The target was the Immunity MXAN-0049 protein domain-containing protein from Capnocytophaga.

Target sequence: MCYKISQFYKRDVSFAYSEAQNPISWLDFFSGEKLNIEASLVFIVDRLDTYLHTYDILPTIGAPLVSSRFRNLFLHLVDKEEIEFFPAHIVDKKGNHDDTFFALNILQLIPCLDKEKSIFEIDEDNYYSIKKWFIETQKMESYSIVRMKEHSSYIIVSEEFKNICEREKLKGFNFTEEGYSIWR

Starting nanobody, numbered sequentially along its chain: EVQLVESGGGLVQPGGSLRLSCAASGRILGILGSAWYRQAPGKGRELVAGISIDGSTRYADSVKGRFTISRDNAKNTLYLQMNSLRPEDTAVYYCVALILISLEENPSEGDPSLYWGQGTLVTVSS

Computed backbone of the complex, before any changes:
């Protein structure tokens, strides 16, 4: 069984990738390609709060921000060329900063949507608008974490990945099973 | 349903100006990030300009100082103001956006979804 991941946080907040301060666009994190970045990536938040360090993943655009604990647990996926990490520099509106998180880049862009079981539309713009999603499990056999090629904002993980996160009590993940619907 | 619709392309002389628009329609909670890409004949797509949710922007070196990306969140519309146009700006221009779409089971929570527009042709020629 495969799961789609998303993030939650105790308050309504977003950690915004800074287009102006970084060497690449936020969209480059959706490509499944290695990024050649030698600097910390800057993210902006309204304020750094006391909940931050209880979380292992943060709500962001493109690249999730993950804790050092997440990175240590999943270092083997770097060796398998499924992910890469970049140091992050989080700055709030008052100039306070945090340097303890990493931007996660997912290197596998896999056409894993089960087109027989799923409900979707292909618009006049030739992209997939998904209403109910299922995963073609055979396409995922070799991977722990991928982006769905048909809709690259979907991050799809294996059951083993989910079980590790739950066993280690990583905070900030939502795991959604196959067959959930998104309505207009 | 969610759609991105581009407009404002056309034929213009060198030194002229154009304003591209990209309107997002459908049941959306917001736009988290957006960008303009372009593709010249026989070339790959390249970033022109991007804008994040916090309003920070990025420009390709070839367009800095001539192009301005902006957005109107109330209208869910992305703009590209193109000034001092050159023949090498001739391309199909595409908008792309990460759009927050309501979840069925919790309409106040959003699901980020990536959408591309159909493209609009800009031709800079005397």
């Amino acid at each position: 069984m495969c799961y789609k991941i998303s993030q939650f946080y105790k308050r309504d907040v977003s950690f915004a990738y800074s287009e102006a301060q970084n060497p690449i666009s936020w969209l480059d994190f959706f490509s499944g390609e290695k990024l050649n970045i030698e600097a910390s990536l800057v993210f902006i938040v309204d304020r750094l709060d006391t909940y931050l360090h209880t979380y292992d993943i943060l709500p962001t655009i493109g690249a999730p921000l993950v804790s050092s604990r997440f990175r240590n647990l999943f270092l083997h996926l770097v060796d398998k060329e499924e992910i890469e990490f970049f140091p992050a520099h989080i700055v709030d509106k008052k100039g306070n900063h945090d340097d303890t998180f990493f931007a996660l880049n997912i290197l596998q862009l896999i056409p894993c949507l089960d087109k027989e079981k799923s409900i979707f539309e292909i618009d006049e713009d030739n992209y997939y608008s998904i209403k109910k999603w299922f995963i073609e499990t055979q396409k995922m056999e070799s991977y722990s974490i991928v982006r769905m090629k048909e809709h690259s904002s979907y991050i799809i993980v294996s059951e083993e990945f989910k079980n590790i996160c739950e066993r280690e009590k990583l905070k900030g993940f939502n795991f959604t099973e196959e067959g959930y619907s998104i309505w207009r | 349903e969610v759609q991105l619709v581009e407009s404002g392309g056309g034929l213009v002389q060198p030194g002229g100006s154009l304003r591209l628009s990209c309107a997002a329609s459908g049941r959306i909670l917001g736009i988290l990030g957006s960008a303009w890409y372009r593709q010249a004949p026989g070339k790959g797509r390249e970033l022109v300009a991007g804008i994040s949710i916090d309003g920070s922007t990025r420009y390709a070196d070839s367009v800095k100082g001539r192009f301005t990306i902006s957005r109107d969140n109330a209208k869910n519309t992305l703009y590209l103001q193109m000034n001092s146009l050159r023949p090498e700006d001739t391309a199909v221009y595409y908008c792309v956006a990460l759009i927050l779409i309501s979840l069925e089971e919790n309409p106040s929570e959003g699901d980020p979804s990536l959408y591309w527009g159909q493209g609009t042709l800009v031709t800079v020629s005397s």

Every structure and binding effect here was computed, and none was measured.

## Trial 1: CDR3

We began with two binder mutations, D to Y at position 111 and L to F at position 114. D111 had formed a salt bridge with target K4, while L114 rested against target W26, L27 and F30.

For binding, the pair was predicted to be severely detrimental. No reliable complex emerged, so the starting design remained our reference. Lost charge pairing or crowding by the ring could have been responsible.

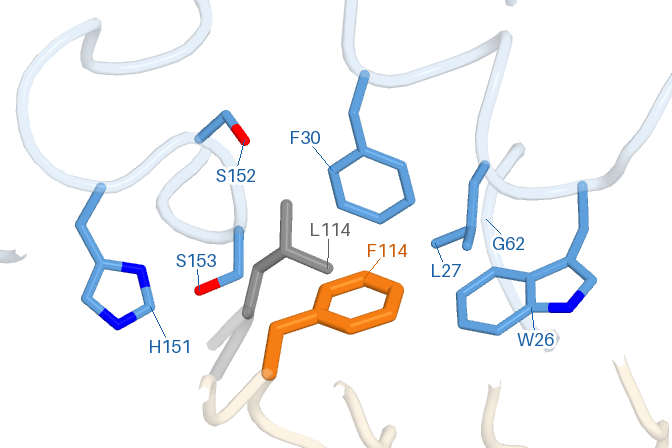
L to F at position 114, old side chain gray and new orange, with target residues including W26, L27 and F30 in blue. Throughout, dashed lines are the polar contacts of just the one model drawn; the text goes by what most predictions agree on, which may be fewer bonds.

## Trial 2: Two glycines

Next came G to A at position 33 and G to S at position 50. The first glycine had grazed target W26 and I61, the second target E19.

The variant's modelled grip was tighter, and it became the reference. A33 settled against target W26, and S50 hydrogen-bonded to target E19 and S25, although CDR3 lost contact with target Y180 and S181. Either small side chain may have filled spare room.

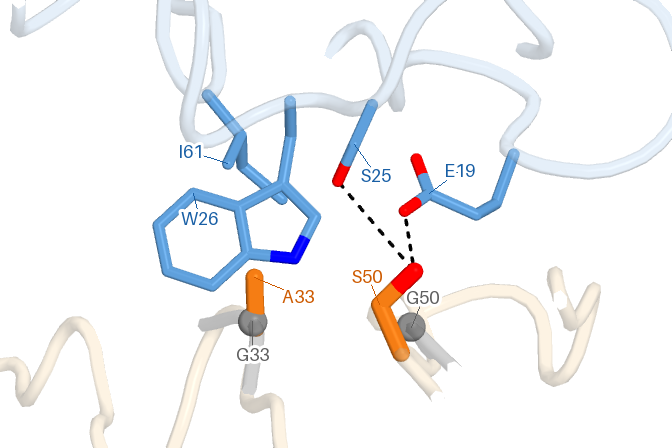
G to S at position 50 and G to A at position 33, with target E19, S25, W26 and I61.

## Trial 3: Positions 34 and 111

Here we had S to F at position 34 and D to S at position 111. S34 had hydrogen-bonded through its backbone to target W26, and D111 had paired with target K4.

These mutations left a much weaker predicted binder and were dropped. F34 only brushed W26, and S111 replaced the salt bridge with a hydrogen bond. Both the added bulk and the missing charge were plausible causes.

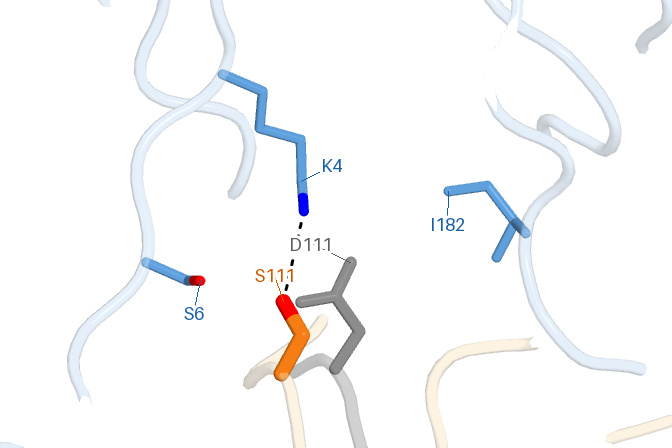
D to S at position 111, with target K4, S6 and I182.

## Trial 4: Two serines

This trial combined S to A at position 34 with S to G at position 50. Binder S34 had its backbone bond to target W26, and S50 its hydrogen bonds to target E19 and S25.

The variant was predicted to bind about as well, so the reference stood. A34 kept the backbone bond, while G50 hardly reached E19. Apparently S50 was dispensable here, hinting that A33 had mattered more in trial 2.

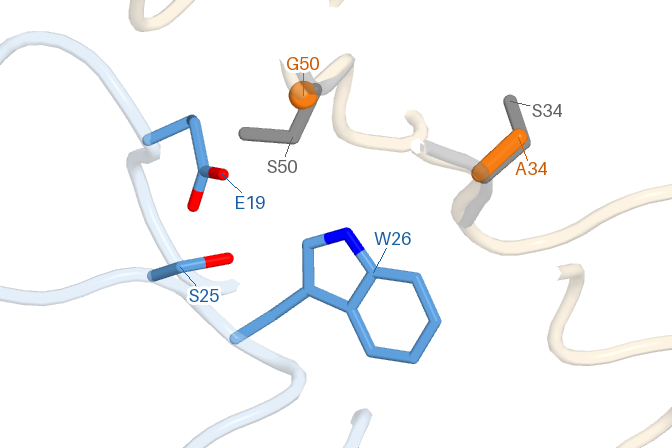
S to G at position 50 and S to A at position 34, with target E19, S25 and W26.

## Trial 5: Positions 34 and 104

S to A at position 34 returned, now with E to D at position 104. The serine's backbone had bonded to target W26, and the glutamate had leaned on target R184.

The substitutions were roughly neutral for computed affinity and were not kept. A34 now only skimmed W26, while D104 contacted target W183 and R184, hydrogen-bonding to the latter's backbone. Both changes may simply have been conservative enough to fit.

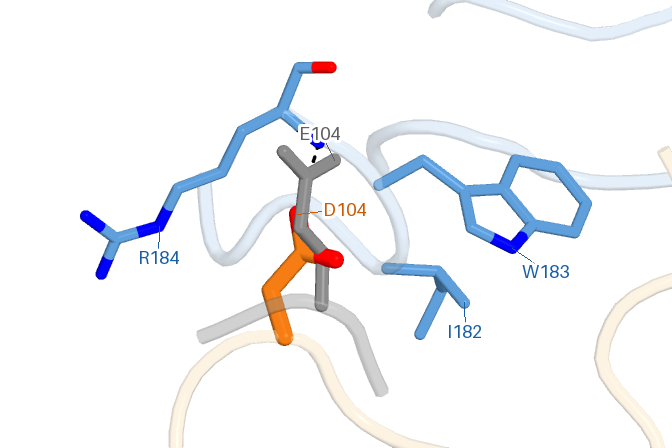
E to D at position 104, with target I182, W183 and R184.

## Trial 6: Two isoleucines

Then came E to I at position 105 and L to I at position 114. E105 had no regular partner. L114 had touched target W26, L27 and F30, with a backbone hydrogen bond to target Y127.

The thing to know about this pair is that it left the predicted interaction about the same, and the reference stayed. I105 reached target R184, while I114 retained only L27 and F30. Another aliphatic residue seemed acceptable at 114, unless I105 masked a loss.

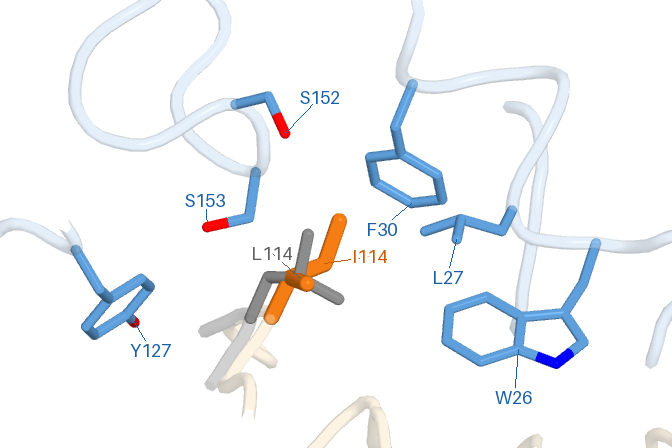
L to I at position 114, with target W26, L27, F30 and Y127.

## Trial 7: Two leucines

The mutations were L to R at position 98 and L to Y at position 103. L98 had nestled against target W26 and F30, and L103 against target I182.

As far as predicted binding went, they were highly detrimental and were discarded. There was no dependable structure to inspect. Placing a charge against that aromatic patch seemed the likelier problem, though the tyrosine could have contributed.

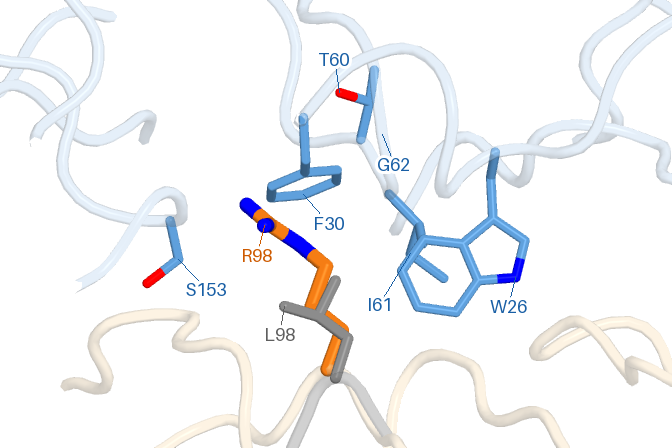
L to R at position 98, with target W26, F30 and I61.

## Trial 8: Across the loops

This variant carried L to F at position 32, S to E at position 50, I to L at position 51 and L to D at position 98. In that order, the old residues had contacted target I61, bonded to E19 and S25, grazed W26, and lain against W26 and F30.

Its expected grip was far looser, and it was set aside without a credible docking. An acid facing target E19, or another against the aromatic patch, might have explained that, but neither was tested alone.

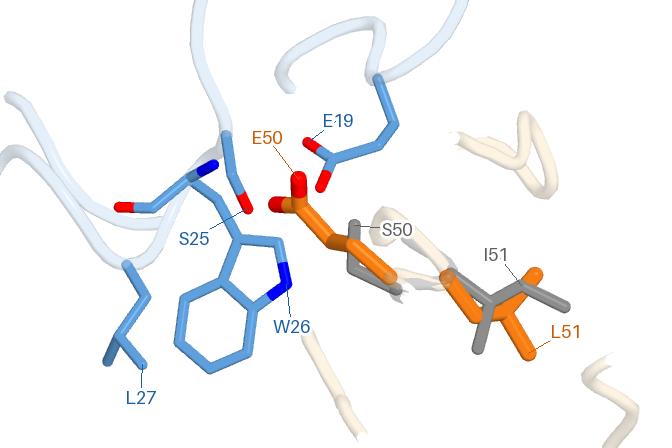
S to E at position 50 and I to L at position 51, laid onto the earlier design's pose beside target E19, S25, W26 and L27.

## Trial 9: Positions 98 and 114

Now we had L to F at position 98 and L to S at position 114. Both leucines had touched target W26 and F30, and L114 also met target L27 and Y127.

The pair left the nanobody a far weaker binder in the prediction, with no trustworthy placement, and the reference held. Phenylalanine may have been too bulky, or serine too small and polar to cover this greasy surface.

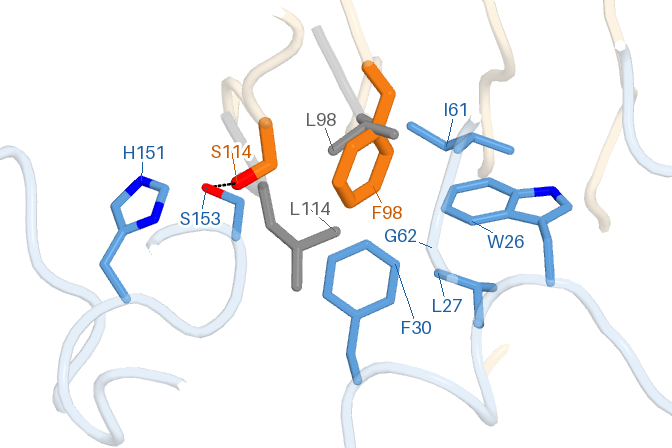
L to F at position 98 and L to S at position 114, with target W26, L27, F30 and I61.

## Trial 10: CDR2

S to R at position 52 came with R to Y at position 58. S52 had hydrogen-bonded to the backbone of target Y17. R58 had stretched along target E19, P23, I24 and S25, bonding to the backbone of N22.

The variant was computed to bind much worse and was dropped. Its position on the target was uncertain, but either replacement could have disrupted the close fit to the target's backbone.

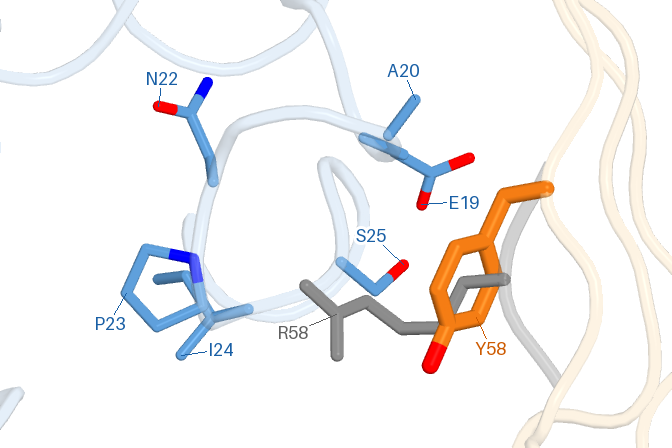
R to Y at position 58, with target E19, N22, P23, I24 and S25.

## Trial 11: CDR2 and CDR3

The mutations were S to R at position 50, L to M at position 103, L to F at position 114 and Y to K at position 115. S50 had bonded to target E19 and S25, and L103 had touched target I182. L114 had met target W26, L27, F30 and Y127, while Y115 skimmed target S129.

Together they sharply reduced predicted affinity, gave no convincing complex and were not kept. Phenylalanine at 114 had now accompanied two large losses, suggesting crowding, though never without other mutations.

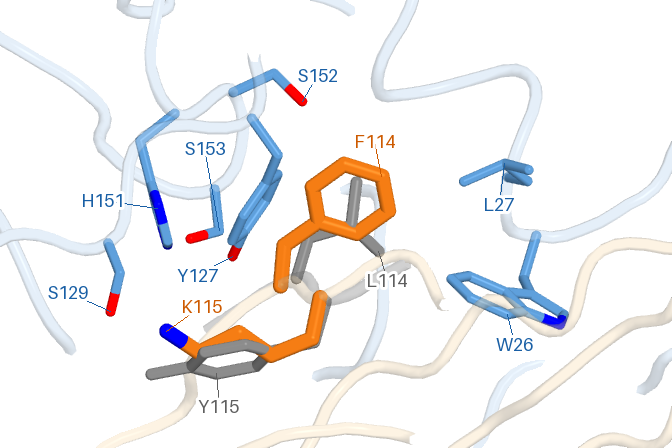
L to F at position 114 and Y to K at position 115, laid onto the earlier design's pose beside target W26, L27, Y127 and S129.

## Trial 12: Positions 52, 53, 58 and 115

S to R at position 52 reappeared, with I to H at position 53, R to S at position 58 and Y to F at position 115. S52 and R58 had bonded to the target's backbone at Y17 and N22. I53 had rested on target A16 and I61, and Y115 had brushed target S129.

What mattered about this set was that it greatly weakened the modelled interaction, leaving no reliable contacts to read. The reference stayed. As in trial 10, suspicion fell on positions 52 and 58, without separating them.

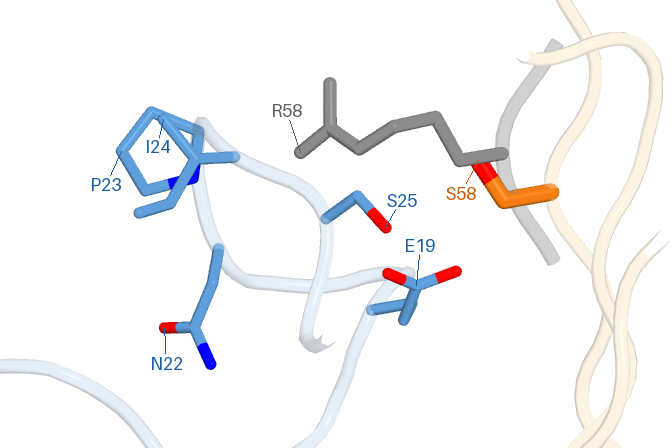
R to S at position 58, with target E19, N22, P23, I24 and S25.

## Trial 13: Positions 53 and 109

Next were I to N at position 53 and E to Y at position 109. I53 had sat against target A16 and I61, while E109 had no lasting contact.

For binding, the pair was predicted to be strongly beneficial, and it became the reference. N53 kept the old contacts and hydrogen-bonded to the backbone of target Y17, whereas Y109 only grazed target S6. Binder I51 and D54 gained hydrogen bonds to target W26 and S18 respectively, though R58 lost some packing. A better polar fit along CDR2 seemed likely, but neither mutation was isolated.

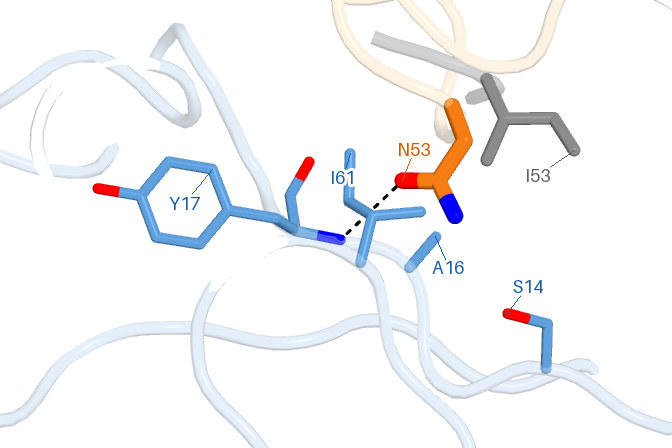
I to N at position 53, with target S14, A16, Y17 and I61.

## Trial 14: Positions 28, 57, 103 and 109

Here we had I to V at position 28, T to S at position 57, L to I at position 103 and Y to R at position 109. I28 had no consistent partner. T57 had lightly touched target E19 and A20, L103 target I182, and Y109 target S6.

The variant's predicted grip was tighter, making it the new reference. V28 and R109 made no stable contact, and S57 and I103 stayed marginal. Elsewhere, binder S50, S52 and R58 gained contacts with target S25, Y17 and P23 respectively. The mutated residues' own contacts did not explain the gain.

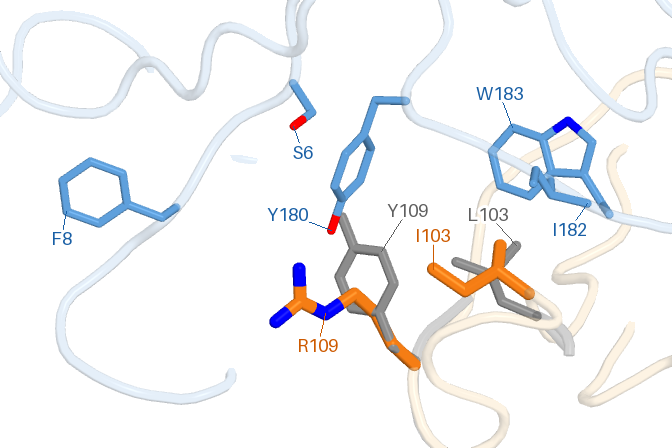
L to I at position 103 and Y to R at position 109, with target S6, F8, Y180, I182 and W183.

## Trial 15: Positions 26 and 56

This trial paired G to S at position 26 with S to D at position 56. Binder G26 had no persistent contact, while S56 had hydrogen-bonded to the backbone of target E19 and A20.

The pair left a weaker predicted binder and was dropped. S26 found no partner, D56 lost the serine's bonds, and binder D54 lost its bond to target S18. Those losses, perhaps with repulsion from E19, offered the likeliest explanation.

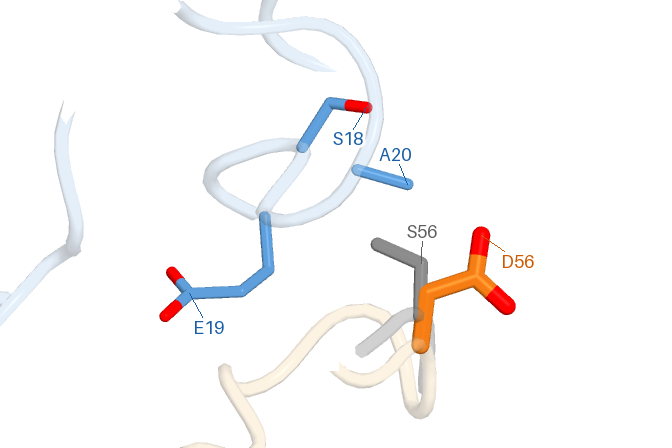
S to D at position 56, with target S18, E19 and A20.

## What the predictions favored

The best design came from trial 14 and carried forward the mutations of trials 2 and 13, except that position 109 ended as R. It was predicted to bind far better than the start, with a confidently modelled interface.

Its sequence: EVQLVESGGGLVQPGGSLRLSCAASGRVLGILASAWYRQAPGKGRELVASISNDGSSRYADSVKGRFTISRDNAKNTLYLQMNSLRPEDTAVYYCVALILISIEENPSRGDPSLYWGQGTLVTVSS

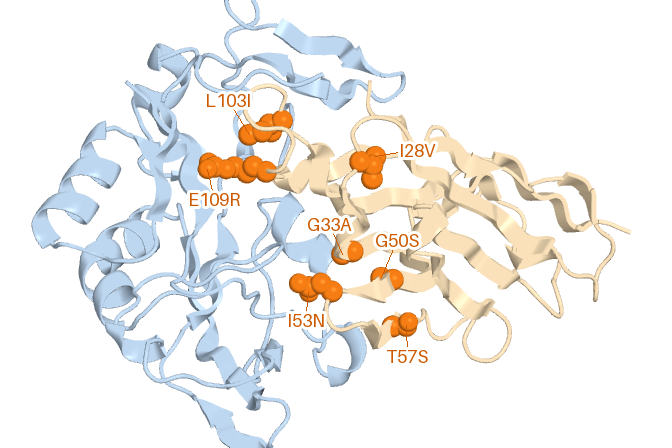
The whole final complex, target pale blue and binder pale orange, with side chains that differ from the start as orange spheres.

Because mutations always came in groups, the lessons for single positions were inferences. The predictions favored aliphatic cover for target W26, L27 and F30, with leucine at binder position 98, leucine or isoleucine at 114, and small residues at 33 and 34. Along the target's stretch from Y17 to S25, they favored hydrogen bonding from binder S52, N53, D54, S56 and R58, with serine or glycine at 50. An acid at binder position 111 suited target K4.

The choices to avoid, judging by the losing combinations, were charges at binder positions 50 and 98, phenylalanine at 34, 98 or 114, serine at 114, an acid at 56, and replacing S52, R58 or D111.